# Side-chain replacements in a minibinder against ribosome-binding factor A

The binder covers one helix and the neighbouring β-sheet edge of ribosome-binding factor A from Actinomycetota. Its 75 residues supply two helices that lie against this surface and a strand that pairs with the sheet.

Target sequence: MADSPTVEHFSQSNPAGPGQGDVAALLRRVADSLDELGDVQVQDVVFGSAVTAGEDDLHVTVYFHREPRRR

Starting binder: SVEIKGPGMSDEDKKIIQKAGEKVQPVLAEFISKKGGISDEVIDKLIEELEPVLEKRRKLKDKYPTFEVTFHANN

The two are predicted to dock like this:
């Protein structure tokens, strides 16, 4: 019925295999994505993991919205 | 605030992870609020604060194969 606020998201993860649990690489990709977005307001950051083939597979999802402006 | 989601995870285990995650919150707020480039220094700080959460996660992965920590932005 009513439209939701314009909440958008992006996800980042490492490629499967060696380095899939590399936190530093994951966070750098998240930082790059945030820089590309520019002027947004982050609502939530979800840090998740799942065991895939016996190893941790890490991912980050960032939920954000563009700040409403009356101009 | 910090919320934990893991199928079948006990409240006790969630509180352990949540407490560690609350120490992450202020550094994460700095990470997401930086404009004009997020520095390697801030990334390194975030990695250091996340390590206790990841360590506790690793000890629980046999009990709970999936796990999410939600960090709500603090504005």
């Amino acid at each position: 019925m009513a439209d939701s606020p314009t909440v958008e998201h992006f996800s980042q993860s490492n490629p499967a295999g060696p380095g899939q649990g590399d936190v530093a690489a994951l966070l750098r990709r998240v930082a790059d994505s945030l820089d590309e977005l520019g002027d947004v307001q982050v609502q939530d950051v979800v840090f998740g993991s799942a065991v895939t083939a016996g190893e941790d597979d890490l991912h980050v999802t960032v939920y954000f919205h563009r700040e409403p402006r009356r101009r | 605030s910090v919320e934990i989601k893991g199928p079948g995870m006990s409240d006790e285990d969630k509180k352990i992870i949540q407490k560690a995650g609350e120490k992450v919150q202020p550094v994460l707020a700095e990470f997401i609020s930086k404009k004009g480039g997020i520095s390697d220094e801030v990334i390194d700080k975030l990695i250091e604060e996340l390590e206790p959460v990841l360590e506790k996660r690793r000890k629980l992965k046999d009990k709970y194969p999936t796990f999410e920590v939600t960090f709500h932005a603090n504005n």

All structures and binding effects described here are computed, not measured. Each trial modifies the baseline, the best design so far.

## Trial 1: glutamine in place of Arg57

Binder Arg57 hydrogen-bonds to target Ser49 and forms a salt bridge with Asp56. With the replacement, the predicted interface is better than the baseline's. Gln57 bonds to target Ser49 and now also to its backbone, which may outweigh the lost charge pair. Gln57 is carried forward.

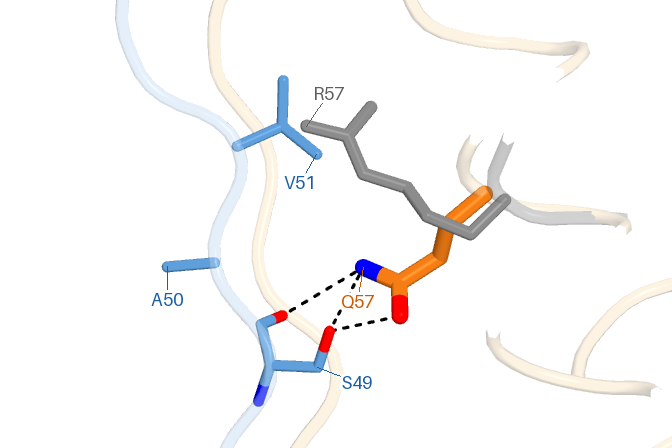
Glutamine (orange) in place of Arg57 (gray), with target Ser49, Ala50 and Val51 (blue). Here and below, any dashes link polar atoms that lie close in one sampled model; the text counts only contacts that most of the models share.

## Trial 2: phenylalanine, leucine, tryptophan and lysine in place of Leu50, Glu68, Phe71 and Ala73

The original residues contact target Val45, Phe47 and Ala50. After replacement, the binder is predicted to bind far more loosely. Trp71 reaches target Ser49, while Lys73 trades backbone pairing with Val45 for contact with Asp44. Added bulk may disturb the strand pairing.

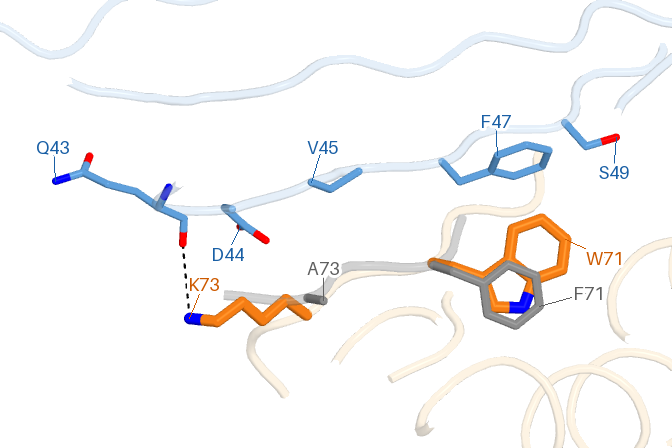
New Trp71 and Lys73 beside target Asp44, Val45, Phe47 and Ser49.

## Trial 3: alanine, leucine, isoleucine and leucine in place of Ile32, Ile43, Leu50 and Phe67

On the target, Ile32 touches Val42 and Val45, Ile43 grazes the helix, Leu50 meets Phe47, and Phe67 pairs with Val51. The replacements yield a firmer predicted grip. Leu43 settles against target Leu27 and Arg28, and Ile50 adds Val23, suggesting better packing on the helix. All four are kept.

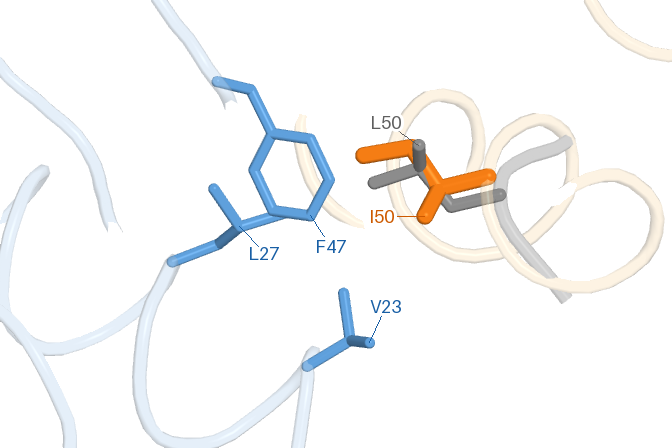
New Ile50 beside target Val23, Leu27 and Phe47.

## Trial 4: serine in place of Asn74

Asn74 brushes target Gln43 and Asp44. With serine, the predicted interface roughly equals the baseline's. Ser74 hydrogen-bonds to target Asp44, perhaps merely replacing a bond to water. The baseline stands.

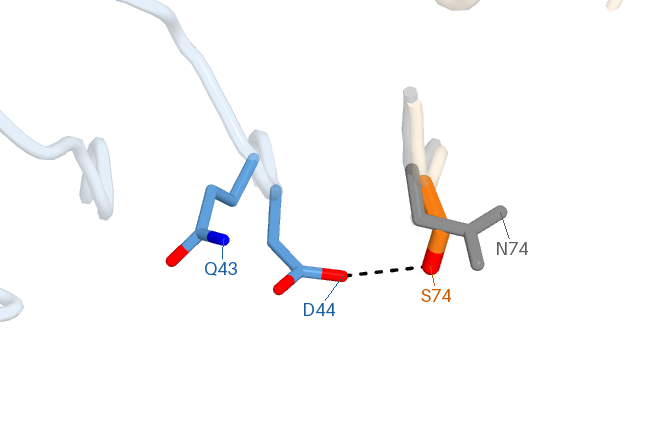
New Ser74 beside target Gln43 and Asp44.

## Trial 5: asparagine, glutamine, asparagine and arginine in place of Lys35, Leu67, Phe71 and His72

Lys35 and Leu67 hardly reach the target, Phe71 pairs with its Phe47, and His72 bonds to its Asp44. After replacement, predicted binding is looser. Asn35 and Gln67 gain bonds to the target backbone, and Arg72 forms a salt bridge with target Asp44. These gains do not explain the decline.

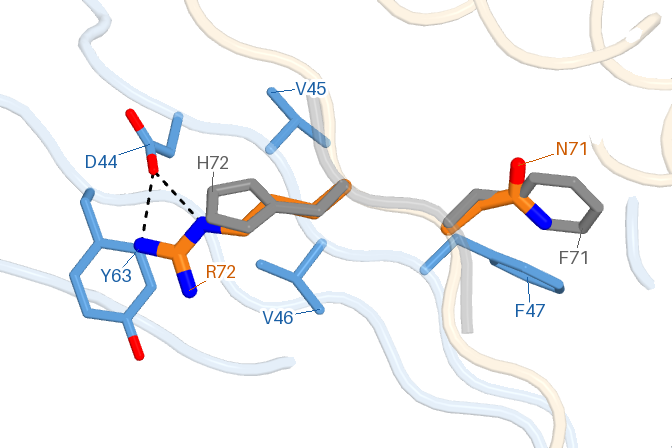
New Arg72 and Asn71 beside target Asp44, Val46 and Phe47.

## Trial 6: leucine, glutamine, methionine and isoleucine in place of Phe31, Ile50, Leu67 and Thr70

Phe31 covers target Val30, Leu34 and Val45, and Ile50 meets Val23 and Phe47; the other two make marginal contact. The modelled grip becomes less firm. Leu31 retains only target Val45, and Gln50 puts an amide against nonpolar residues, both plausible costs.

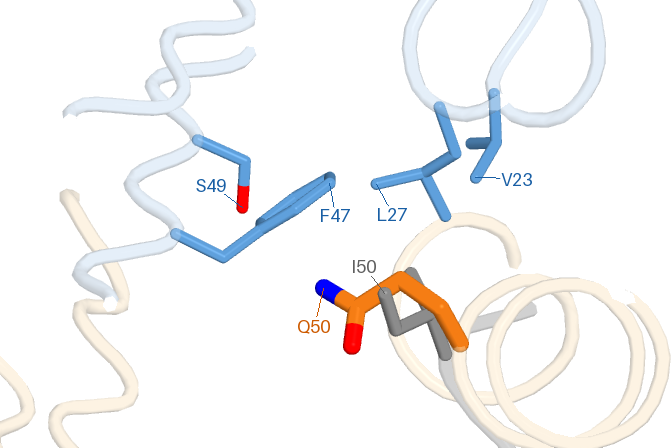
New Gln50 beside target Val23 and Phe47.

## Trial 7: phenylalanine, phenylalanine, tryptophan and tyrosine in place of Leu46, Val69, His72 and Ala73

Leu46 touches target Leu27, while the others line the sheet edge. The predicted interface is worse than the baseline's. The rings add contacts with target Phe47 and Tyr63, but binder Arg58 leaves target Val51. Their bulk may shift the fit.

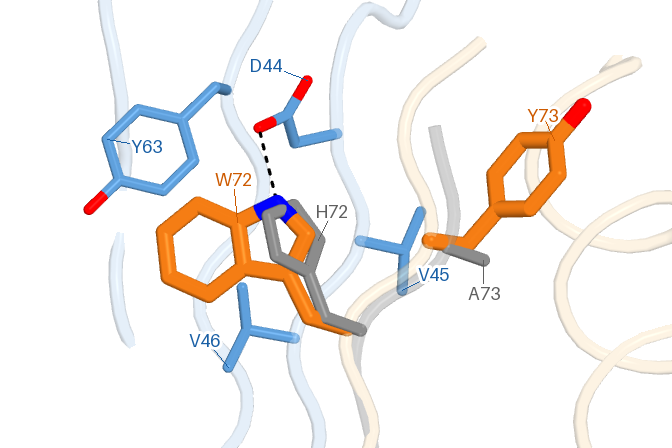
New Trp72 and Tyr73 beside target Asp44, Val45 and Tyr63.

## Trial 8: isoleucine, lysine, aspartate and valine in place of Leu28, Arg58, Ala73 and Asn75

Leu28 and Ala73 contact target Val45, Arg58 bridges to Asp56, and Asn75 bonds to Val42 and Gln43. After replacement, predicted binding is far looser. Lys58 lacks the salt bridge, Val75 disengages, and Asp73 approaches target Asp44. Lost bonds and charge repulsion probably contribute.

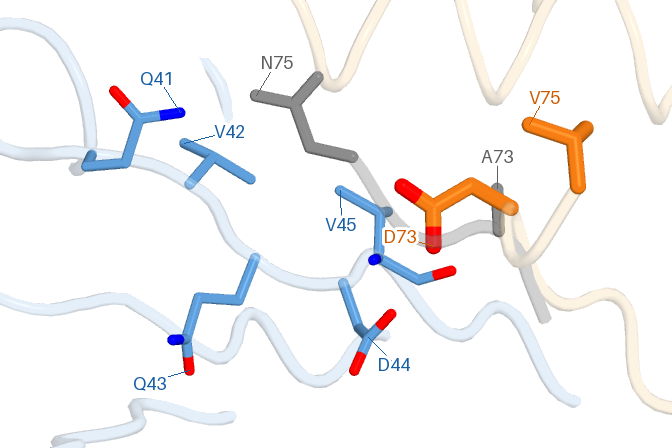
New Asp73 and Val75 beside target Gln41 through Val45.

## Trial 9: glycine, alanine, methionine and asparagine in place of Leu46, Ile50, Arg58 and His72

These residues respectively contact target Leu27, Phe47, Asp56 and Asp44, among others. The resulting binder is predicted to grip about as firmly. Those contacts disappear, but Met58 finds target Gly21 and Leu58, and the binder's first helix reaches Leu27 and Phe47. This repacking may compensate. The baseline stands.

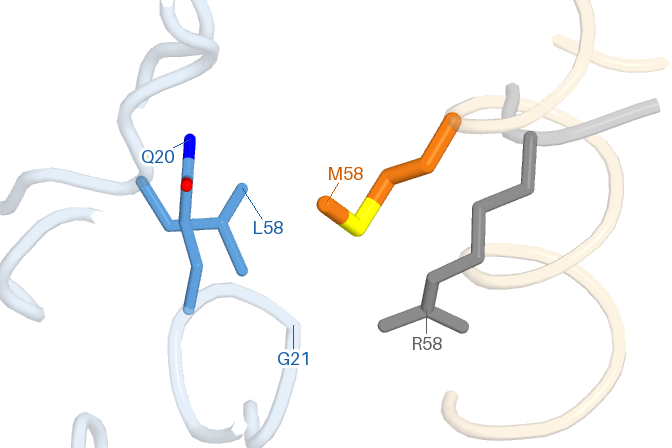
New Met58 beside target Gln20, Gly21 and Leu58.

## Trial 10: asparagine in place of Lys35

Loop residue Lys35 grazes target Gln41 and Glu67. The predicted interface is about level with the baseline's. Asn35 rests on target Gln41 and bonds to the Val42 backbone, possibly offset by binder Arg58 leaving target Val51. The baseline is unchanged.

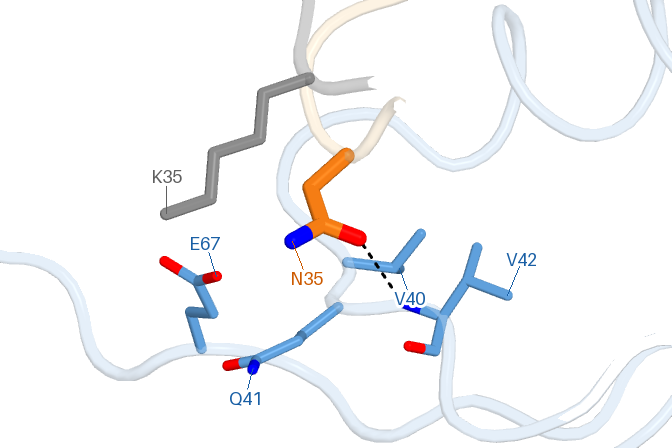
New Asn35 beside target Gln41 and Val42.

## Trial 11: arginine, histidine, tyrosine and glutamate in place of Leu28, Lys35, Ile50 and Arg58

Leu28 and Ile50 cover nonpolar target residues, Lys35 is peripheral, and Arg58 pairs with target Asp56. After replacement, much looser binding is expected. Arg28 bridges to target Asp44 and Tyr50 bonds to Ser49, but Glu58 faces the like-charged Asp56, and binder Ala73 loses its backbone pairing. These costs probably dominate.

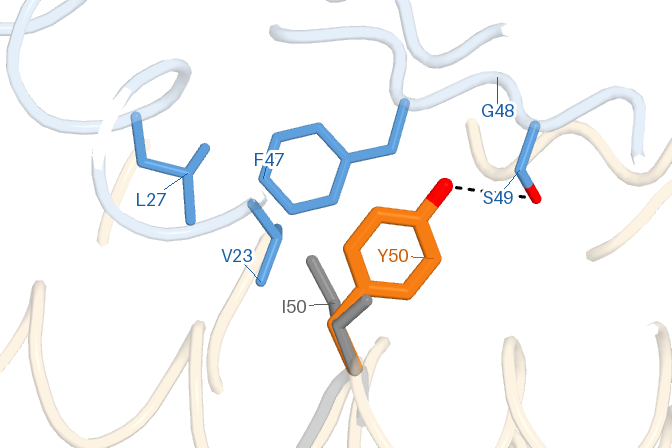
New Tyr50 beside target Val23, Phe47 and Ser49.

## Trial 12: asparagine, methionine, glutamine and serine in place of Ile50, Leu54, Val69 and Asn74

Ile50 and Leu54 share target Val23, Val69 pairs with Ser49, and Asn74 brushes Asp44. The replacements yield a far weaker predicted grip. Gln69 keeps the pairing and Ser74 bonds to target Asp44, but Asn50 and Met54 both release Val23, suggesting poorer hydrophobic packing.

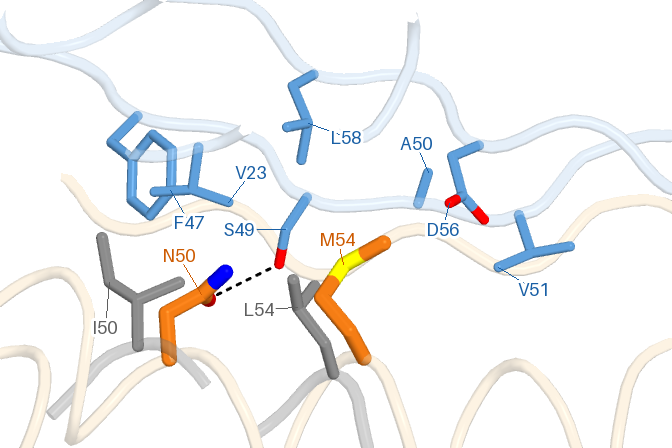
New Met54 and Asn50 beside target Val23, Phe47 and Leu58.

## Trial 13: glutamate, isoleucine, isoleucine and histidine in place of Leu28, Leu43, Leu54 and Gln57

The leucines' contacts include target Val45, Leu27 and Val23, respectively, and Gln57 bonds to Ser49. The predicted interface is far worse than the baseline's. Both isoleucines stay engaged, but Glu28 loses contact and His57 misses the backbone of target Ser49. Either loss could matter.

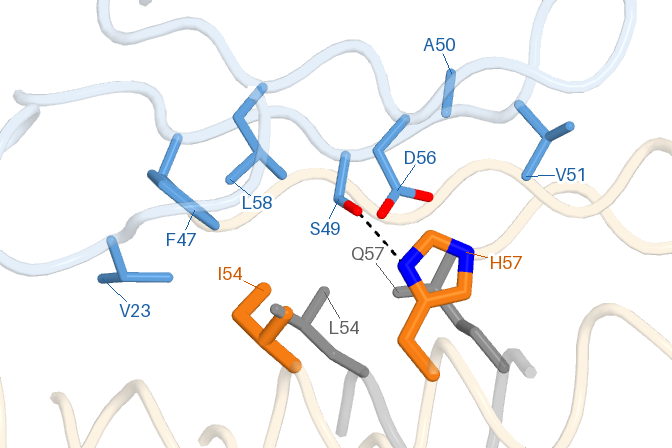
New Ile54 and His57 beside target Val23, Phe47 and Ser49.

## Trial 14: asparagine, leucine, alanine and asparagine in place of Lys35, Val42, Glu49 and Phe71

Lys35 skims the target, binder Val42 and Glu49 make no lasting contact, and Phe71 pairs with target Phe47. After replacement, predicted binding is tighter. Asn35 bonds to the backbone of target Val42, Asn71 keeps the pairing, and Leu42 and Ala49 remain outside the interface. The backbones of binder Gly37 and Ala73 gain bonds to target Asp35 and Asp44. Because Asn35 alone is neutral, the benefit presumably involves the other replacements. All four are kept.

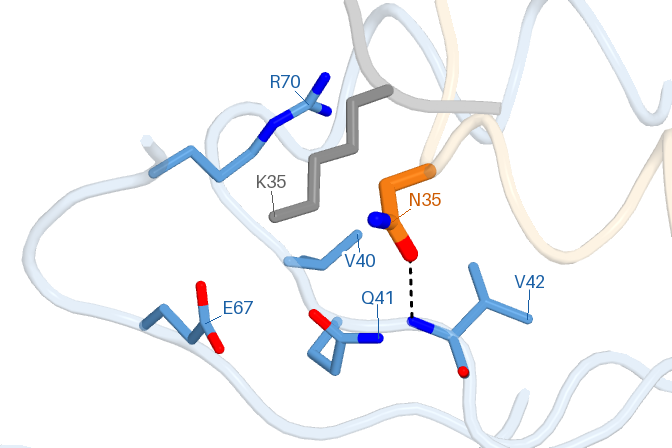
New Asn35 beside target Gln41, Val42 and Glu67.

## Trial 15: arginine in place of His72

His72 rests on target Val46. Arginine yields a less firm predicted grip. It forms a salt bridge with target Asp44, but binder Ala73 and Asn74 lose their backbone bonds to that residue, suggesting that arginine displaces more useful partners.

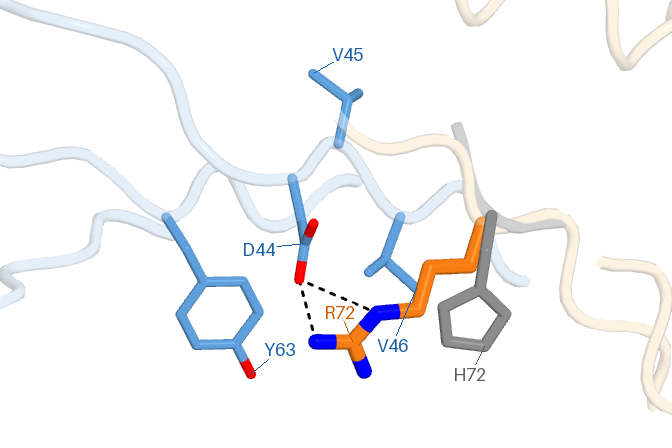
New Arg72 beside target Asp44 and Val46.

## Trial 16: phenylalanine, threonine, proline and serine in place of Leu28, Ile38, Glu68 and Asn71

Leu28 touches target Val45, Ile38 meets Ala31, Glu68 grazes the sheet, and Asn71 pairs with Phe47. The predicted interface is far worse than the baseline's. The binder cannot be placed reliably, so its new contacts are unknown. Proline may disrupt the pairing strand.

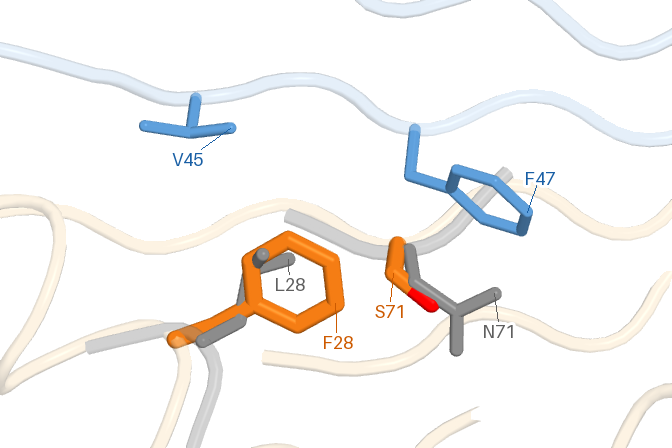
New Phe28 and Ser71 with target Val45 and Phe47.

## Trial 17: lysine in place of Pro26

Pro26, in the binder's first helix, makes no lasting target contact. After replacement, predicted binding is looser. Lys26 also stays clear, yet binder Ala32, Asn35 and Gly37 lose contacts. Proline may shape the helix so as to position the following loop.

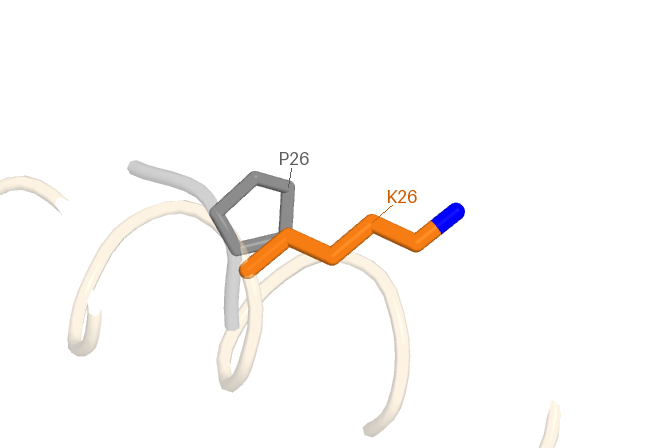
New Lys26, with no target residue close enough to draw.

## Trial 18: glutamate in place of Asp40

Asp40, in the binder's second helix, has no stable target partner. Glutamate yields about the same predicted grip. The longer side chain forms a salt bridge with target Arg28, perhaps too exposed to help. The baseline stands.

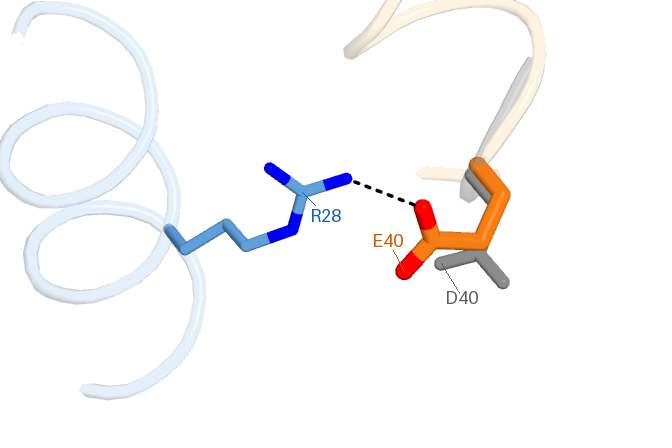
New Glu40 beside target Arg28.

## What the target wants from a binder

The best design combines trials 1, 3 and 14 and is predicted to bind far better than the starting binder.

Final binder: SVEIKGPGMSDEDKKIIQKAGEKVQPVLAEFASKNGGISDELLDKLIEAIEPVLEKQRKLKDKYPTLEVTNHANN

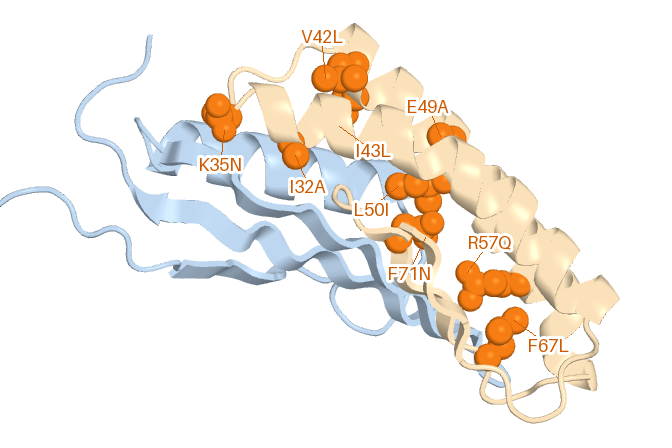
The final complex, with the target pale blue, the binder pale orange and replaced side chains as orange spheres.

The predictions favor backbone pairing of binder positions 69, 71 and 73 with target Ser49, Phe47 and Val45. Position 71 needs no aromatic ring, while every set that enlarges Ala73 fares worse. They also favor nonpolar binder side chains, notably Leu28, Phe31, Leu43 and Ile50, over the target's helix, Val45 and Phe47. These preferences come from combined replacements, and one set tolerates small residues at 46 and 50.

Single replacements favor glutamine over arginine at binder position 57, histidine over arginine at 72, and proline over lysine at 26. An added salt bridge alone brings no predicted gain. With less certainty, the predictions discourage polar or aromatic residues at 50, proline in the pairing strand, and acidic side chains beside target Asp44 or Asp56.